# Designing a minibinder against an HPt domain-containing protein

The target is an HPt domain-containing protein from Alphaproteobacteria.

Target sequence: MPHRLHKETPQLVAAFEKRLGNDKIELLSTADCLYASGSKVDFEVVRYIAHRIVGSARLFGCEDLTKPALDVQRLVENGADTDVVIQAVKKLADLIDRKLVEGIPGPDLSGLKLH

Starting binder sequence: DEKEKIKELAKRAQEAIKYIEEYAKFKDEVYKEDGDPTIIKRYEAEAKEEREILELLRKLLSSALQQ

Every structure and binding outcome here is a computed prediction rather than a measurement.

## 1. L9Y

L9, in the binder's first helix, rests against target loop residues L109 and L112. Replacing it with tyrosine has a strongly negative predicted effect, and the mutant cannot be placed reliably on the target. A bulky ring with a polar hydroxyl probably fits poorly among these leucines. The starting design remains the reference.

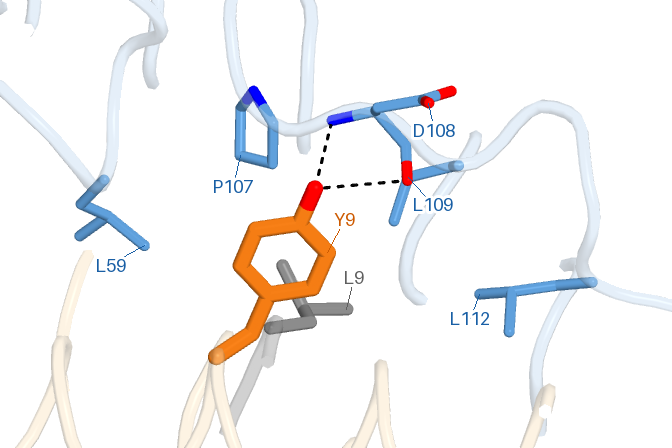
L9Y near target L109 and L112, with the old side chain in gray, the new one in orange and target residues in blue. In every panel, a dashed line is a polar contact in that particular model; the text goes by what most predictions agree on, which may be fewer bonds.

## 2. Y19E

Also in the first helix, binder Y19 lies across target H51, V54 and G55. The glutamate mutant is expected to be a weaker binder and is dropped. E19 touches only H51, and a backbone hydrogen bond between binder A16 and target G55 disappears. Reduced coverage of the target helix may be costly in this version of the binder.

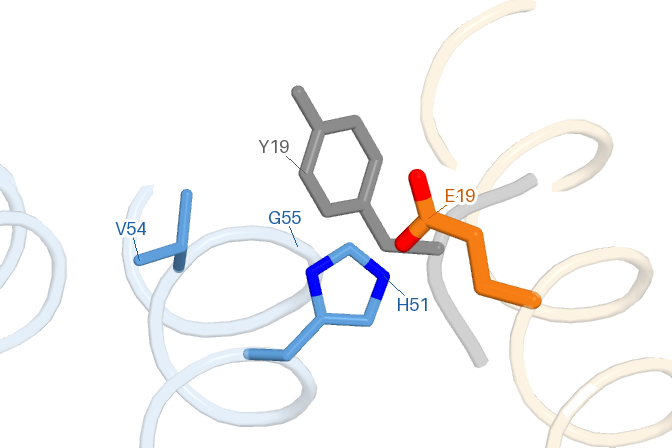
Y19E with target H51, V54 and G55.

## 3. L60V

L60, in the binder's second helix, contacts target L5 and P107. Shortening it to valine brings a predicted loss, so leucine stays. V60 still meets L5 but not P107, and the A16 backbone bond goes too. The site seems to need leucine's reach to span the target's helix and loop.

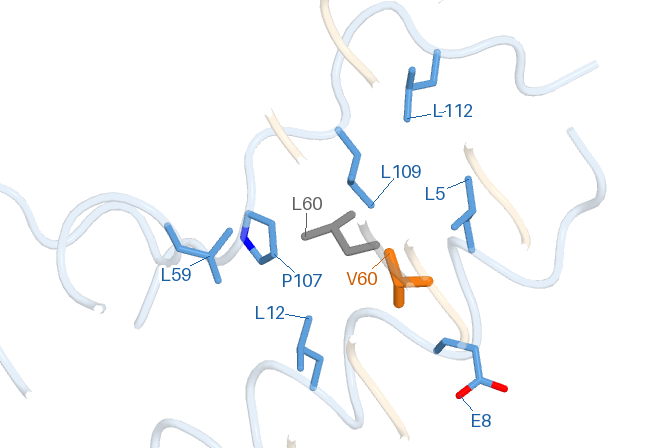
L60V among target residues including L5, P107 and L109.

## 4. E15D

In the first helix, binder E15 only grazes target G55. With aspartate, the predicted effect is negative, and the reference stands. D15 has no lasting target contact, and the A16 backbone bond is again missing. Losing so light a touch explains little, although aspartate's poorer helix propensity could contribute.

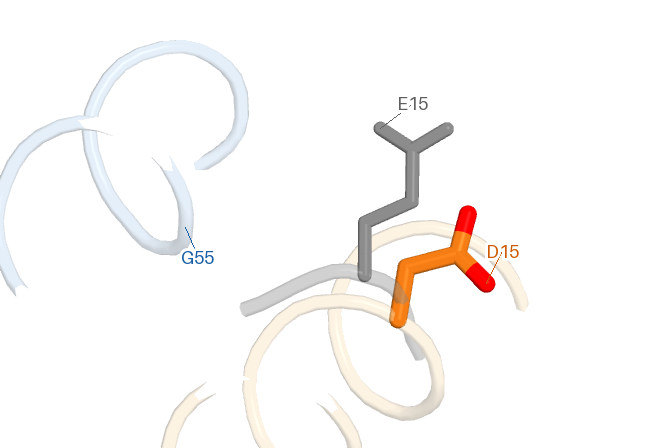
E15D beside target G55.

## 5. L57F

Binder L57 sits in the second helix against target L12. Phenylalanine leaves predicted binding about the same and is not adopted. The pose shifts, and F57 reaches target L5, P107 and L109 as well as L12. Meanwhile, binder I53 leaves target A15 and the A16 backbone bond breaks, so gains and losses may cancel. Losing that bond evidently does not always bring a predicted penalty.

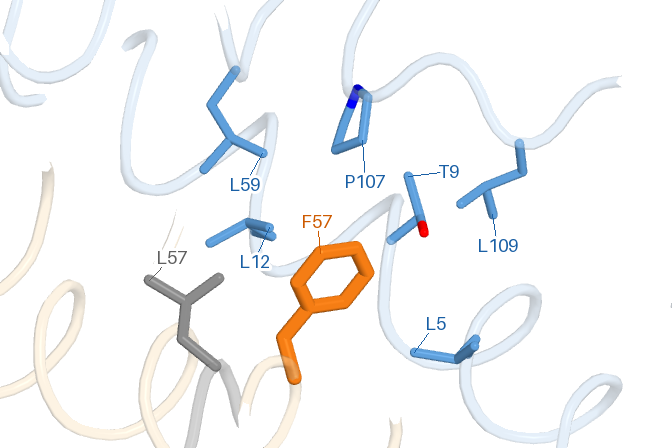
L57F with target L5, L12, P107 and L109, the old binder overlaid on the new pose.

## 6. R12I

R12, in the binder's first helix, leans on target R58 and L59, putting like charges close together. The isoleucine mutant is expected to be a weaker binder and is set aside. I12 keeps both contacts without the repulsion, but the A16 backbone bond is lost. Isoleucine branches right next to the backbone, a shape that may sit awkwardly here.

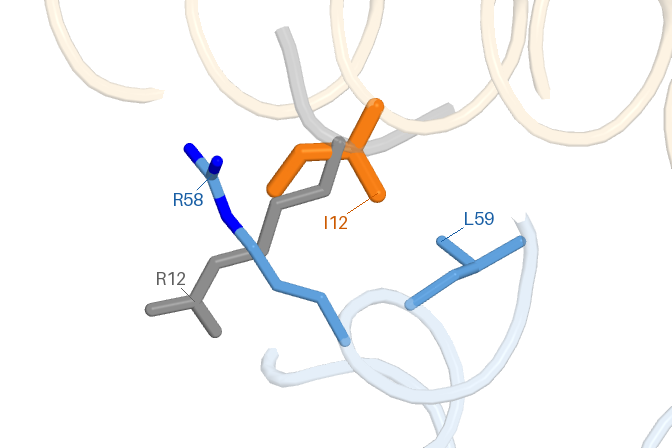
R12I against target R58 and L59.

## 7. L9R

This mutant puts arginine in place of binder L9, the partner of target L109 and L112. The result is a large predicted loss, with no dependable binding arrangement, and L9 is retained. Both tyrosine and arginine bring extra size and polarity, which suggests a snug hydrophobic site.

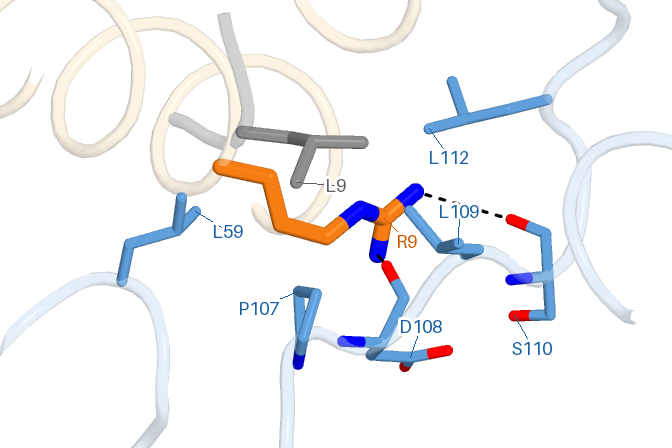
L9R near target residues including L59, L109 and L112.

## 8. E15F

Phenylalanine replaces binder E15, which lightly brushes target G55. The predicted effect is neutral, and the reference is unchanged. F15 settles against G55, whose lack of a side chain leaves room for a neighbor. The position appears to accept bulk without profiting from hydrophobicity alone.

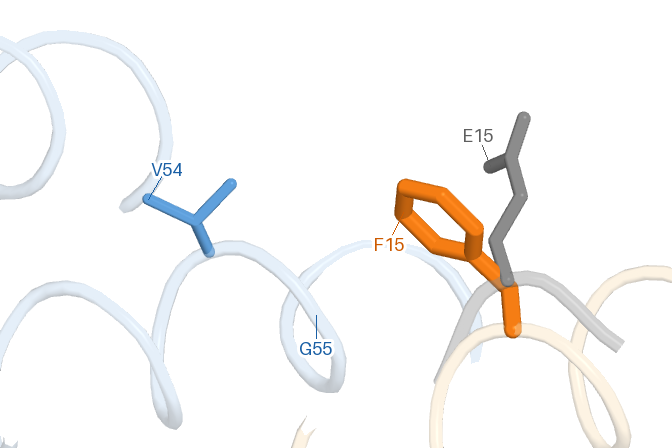
E15F beside target V54 and G55.

## 9. R42V + I53L

In the binder's second helix, R42 forms a salt bridge with target E26, while I53 contacts target A15 and R19. Together, the substitutions make little predicted difference, and neither is kept. L53 preserves isoleucine's contacts, whereas V42 has no consistent partner. Binder Y23 and Y31 now hydrogen-bond to target E26, perhaps making up for the missing salt bridge.

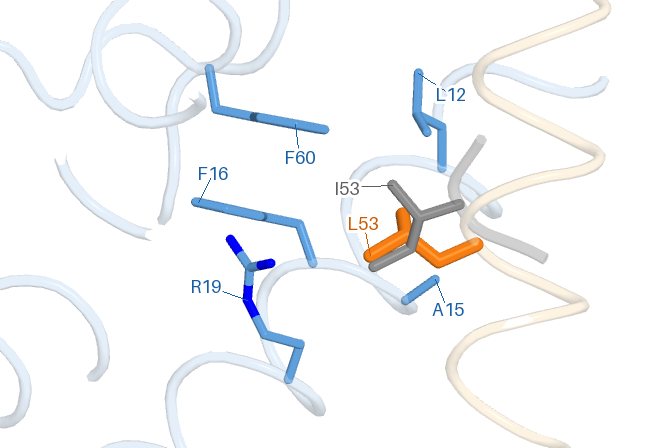
I53L among target residues including A15 and R19.

## 10. L57M

Methionine takes the place of binder L57, next to target L12. The mutant is expected to bind about as well as the reference, which stays. The flexible M57 keeps L12 and extends to target L59 and F60. As with phenylalanine, touching more of this hydrophobic surface yields no predicted gain, so leucine may already be sufficient.

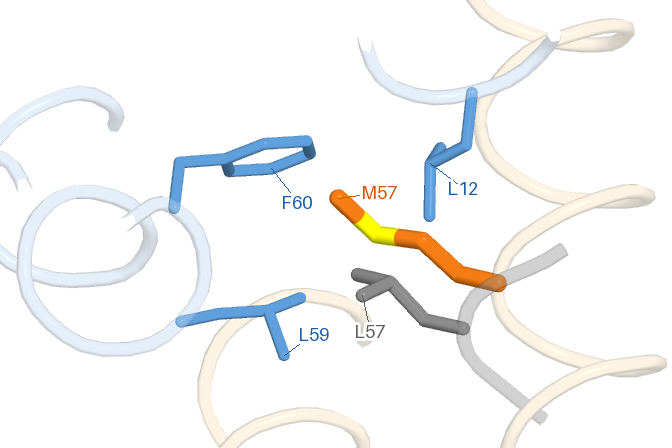
L57M with target L12, L59 and F60.

## 11. A13G

A13, in the binder's first helix, makes only glancing contact with target L59. Glycine produces a predicted loss and is discarded. G13 has the same faint contact, so the interface offers no clear explanation. Glycine's flexibility may destabilize the helix that presents the neighboring contact residues.

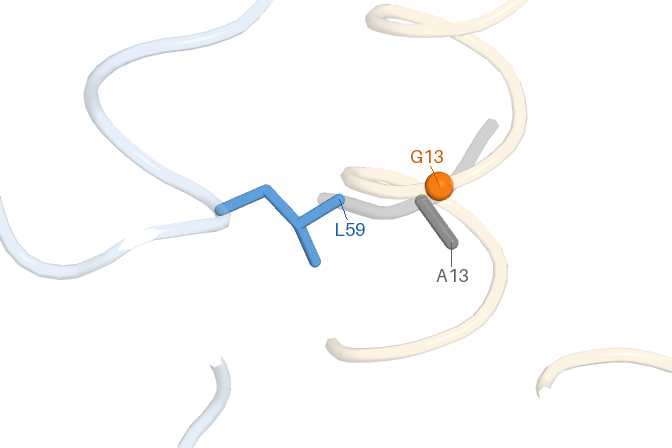
A13G beside target L59.

## 12. R12Y + Q67M

Binder R12 lies against target R58 and L59. Q67, at the binder's C-terminus, touches target L112 and hydrogen-bonds to the backbone of K113. Predicted binding holds level with this pair, and the reference is retained. Y12 keeps arginine's contacts without its charge, while M67 trades its loop contacts for target M1, P2 and L5. Each may be neutral, or their effects may offset.

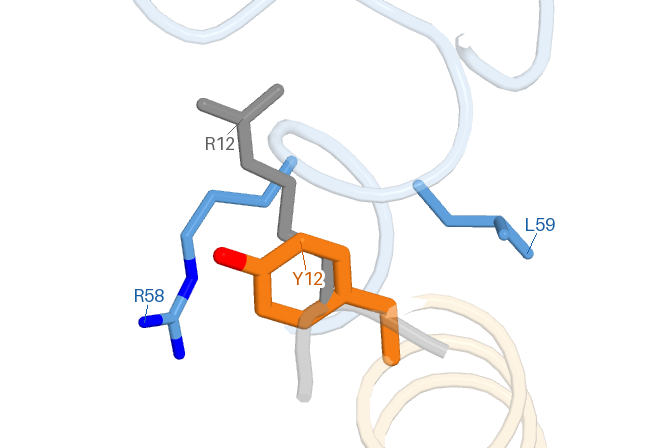
R12Y against target R58 and L59.

## 13. A64L

Near the end of the second helix, binder A64 sits just within reach of target L112. The leucine mutant is expected to be a stronger binder and becomes the reference.

L64 itself still only skims L112. Elsewhere, binder I6 meets L112, and binder K5 rests against target D108 and hydrogen-bonds to its backbone. The larger side chain may help seat the target's loop, but these contacts also occur in mutants with no predicted gain, so the cause is uncertain.

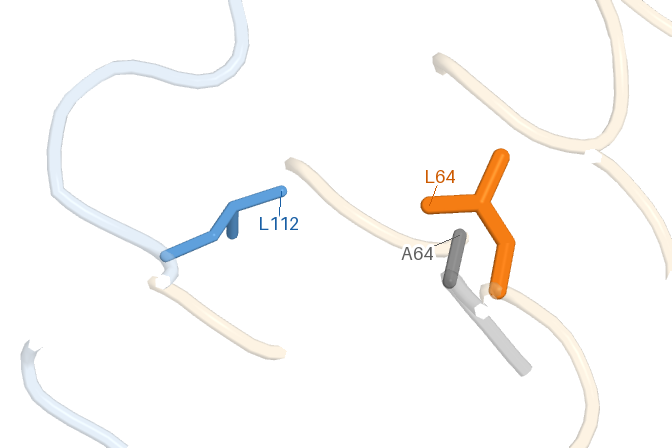
A64L beside target L112.

## 14. E15R + I53E

Binder E15 is marginally in contact with target G55, and binder I53 lies against target A15 and R19. Changing both gives a large predicted gain, and this mutant, still carrying L64, is the new reference.

E53 retains both neighbors and adds a salt bridge to target R19. Glutamate suits such a site because its methylene groups can touch nonpolar surface while its tip pairs with arginine. R15 lies against target G55, binder I20 meets target R19, and binder L64 reaches target L114. The salt bridge is a plausible contributor, but neither substitution appears alone, so the credit belongs to the pair.

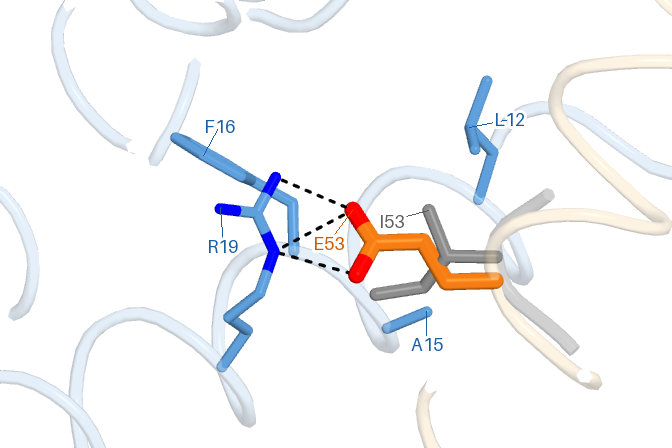
I53E among target residues including A15 and R19.

## 15. A16V + R42N

In the reference, A16 of the binder's first helix nestles against target S56, and binder R42 scarcely reaches target E26. The combined predicted effect is severely negative, with no trustworthy model of the complex, and both are rejected. Valine may crowd the spot where the helices meet. The earlier tolerance of a mutant containing R42V points toward A16V, although a cost from asparagine cannot be excluded.

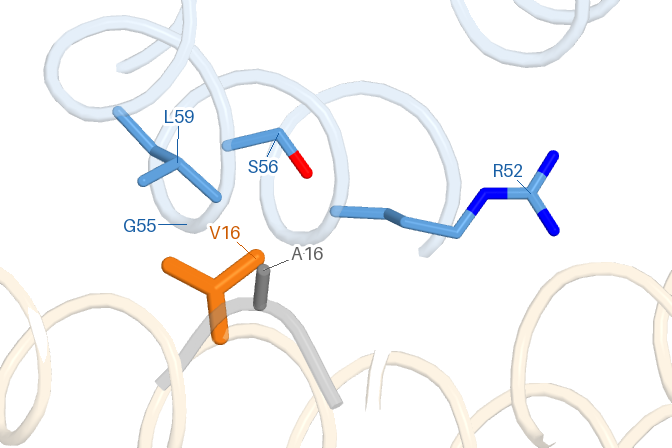
A16V with target R52, G55, S56 and L59, the mutant overlaid on the earlier design's pose.

## 16. Y19G

Binder Y19 now covers target H51 and G55. Removing its side chain leaves predicted binding essentially unchanged, and the reference stays. G19 has only a fleeting contact with target R52. Given the earlier predicted loss with Y19E, the revised interface may depend less on this ring, though the two replacements also differ in chemistry.

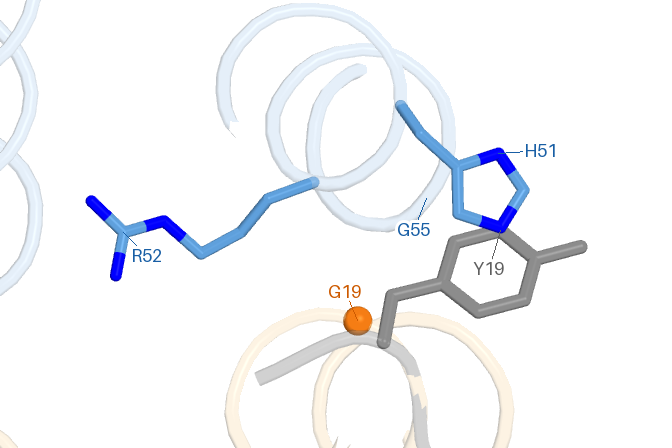
Y19G near target H51, R52 and G55.

## 17. Y19D

Here aspartate replaces binder Y19 over target H51 and G55. There is neither a predicted gain nor a loss, so tyrosine remains. D19 hydrogen-bonds to H51 and touches both it and target R52. In exchange, binder E22 loses its hydrogen bond to H51, binder E8 its salt bridge to target R58, and binder A16 its contact with target S56. The changes may roughly balance.

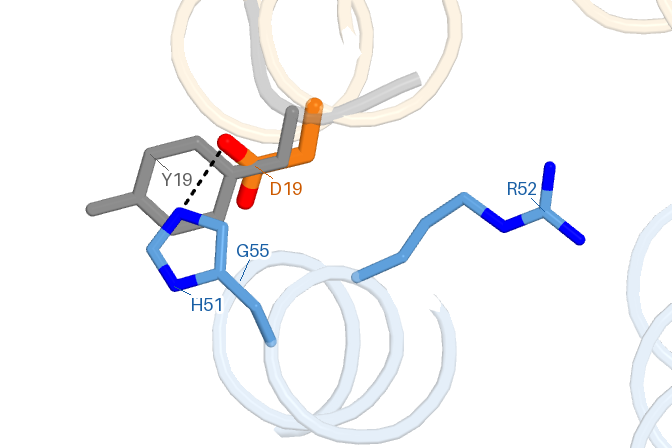
Y19D near target H51, R52 and G55.

## 18. R12L + Y19D

Binder R12 adjoins target R58 and L59, while binder Y19 contacts target H51 and G55. The double mutant is expected to match the reference and is not carried forward. L12 keeps arginine's neighbors, and D19 again bonds to H51. Since Y19D alone is neutral, R12L seems to add little. Across the position 12 mutants, removing the like-charge pairing never brings a predicted gain.

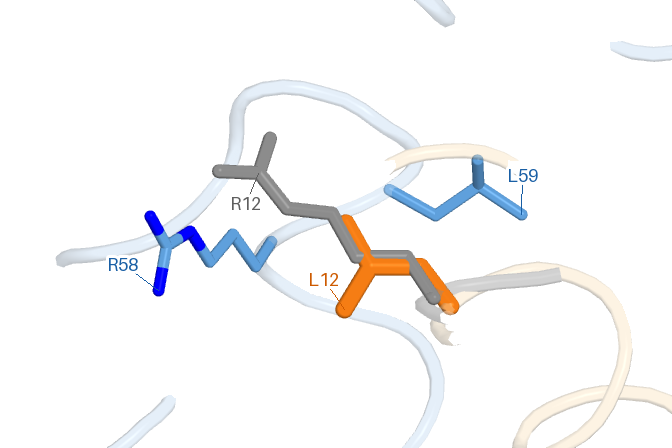
R12L against target R58 and L59.

## The resulting design

The best design is mutant 14, which carries E15R + I53E + A64L. It is expected to be a much stronger binder than the starting design, and its interface is modelled with confidence.

Final sequence: DEKEKIKELAKRAQRAIKYIEEYAKFKDEVYKEDGDPTIIKRYEAEAKEEREELELLRKLLSSLLQQ

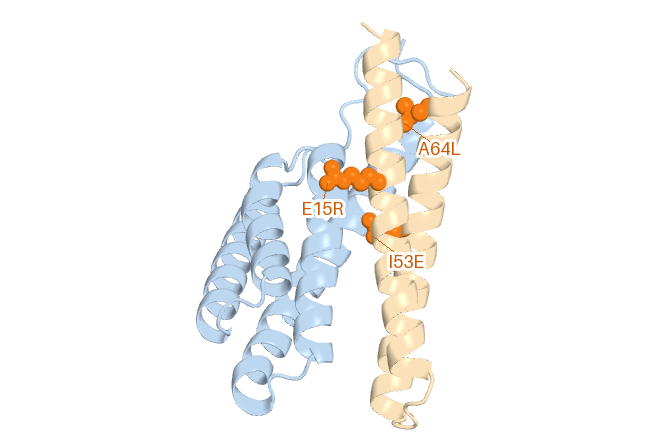
The final complex, with the target in pale blue, the binder in pale orange and side chains that differ from the start as orange spheres.

## What this target wants from a binder

The predictions favor aliphatic side chains facing the target's L5, L12 and C-terminal loop. That means leucine at binder position 9, leucine over valine at 60, and leucine over alanine at 64. Position 57 accepts leucine, methionine or phenylalanine about equally.

They also favor arginine at binder position 15, beside target G55, together with glutamate at 53, paired with target R19. In the final model, further salt bridges join binder K5, E8, E49, E50 and K59 to target D108, R58, K18, R52 and E8, respectively. Binder Y23 and F26 cover target Y48, though none of these supporting positions is tested by substitution.

Alanine is the safest choice at binder positions 13 and 16, with the evidence for 16 coming from a double mutant. Position 19 is tolerant in the final design, and position 12 appears to accept leucine or tyrosine as well as arginine.

The predictions argue against large, polar side chains at binder position 9, isoleucine at 12, glycine at 13, aspartate at 15 and the combination A16V + R42N. Glutamate at 19 is also disfavored, at least in the starting design.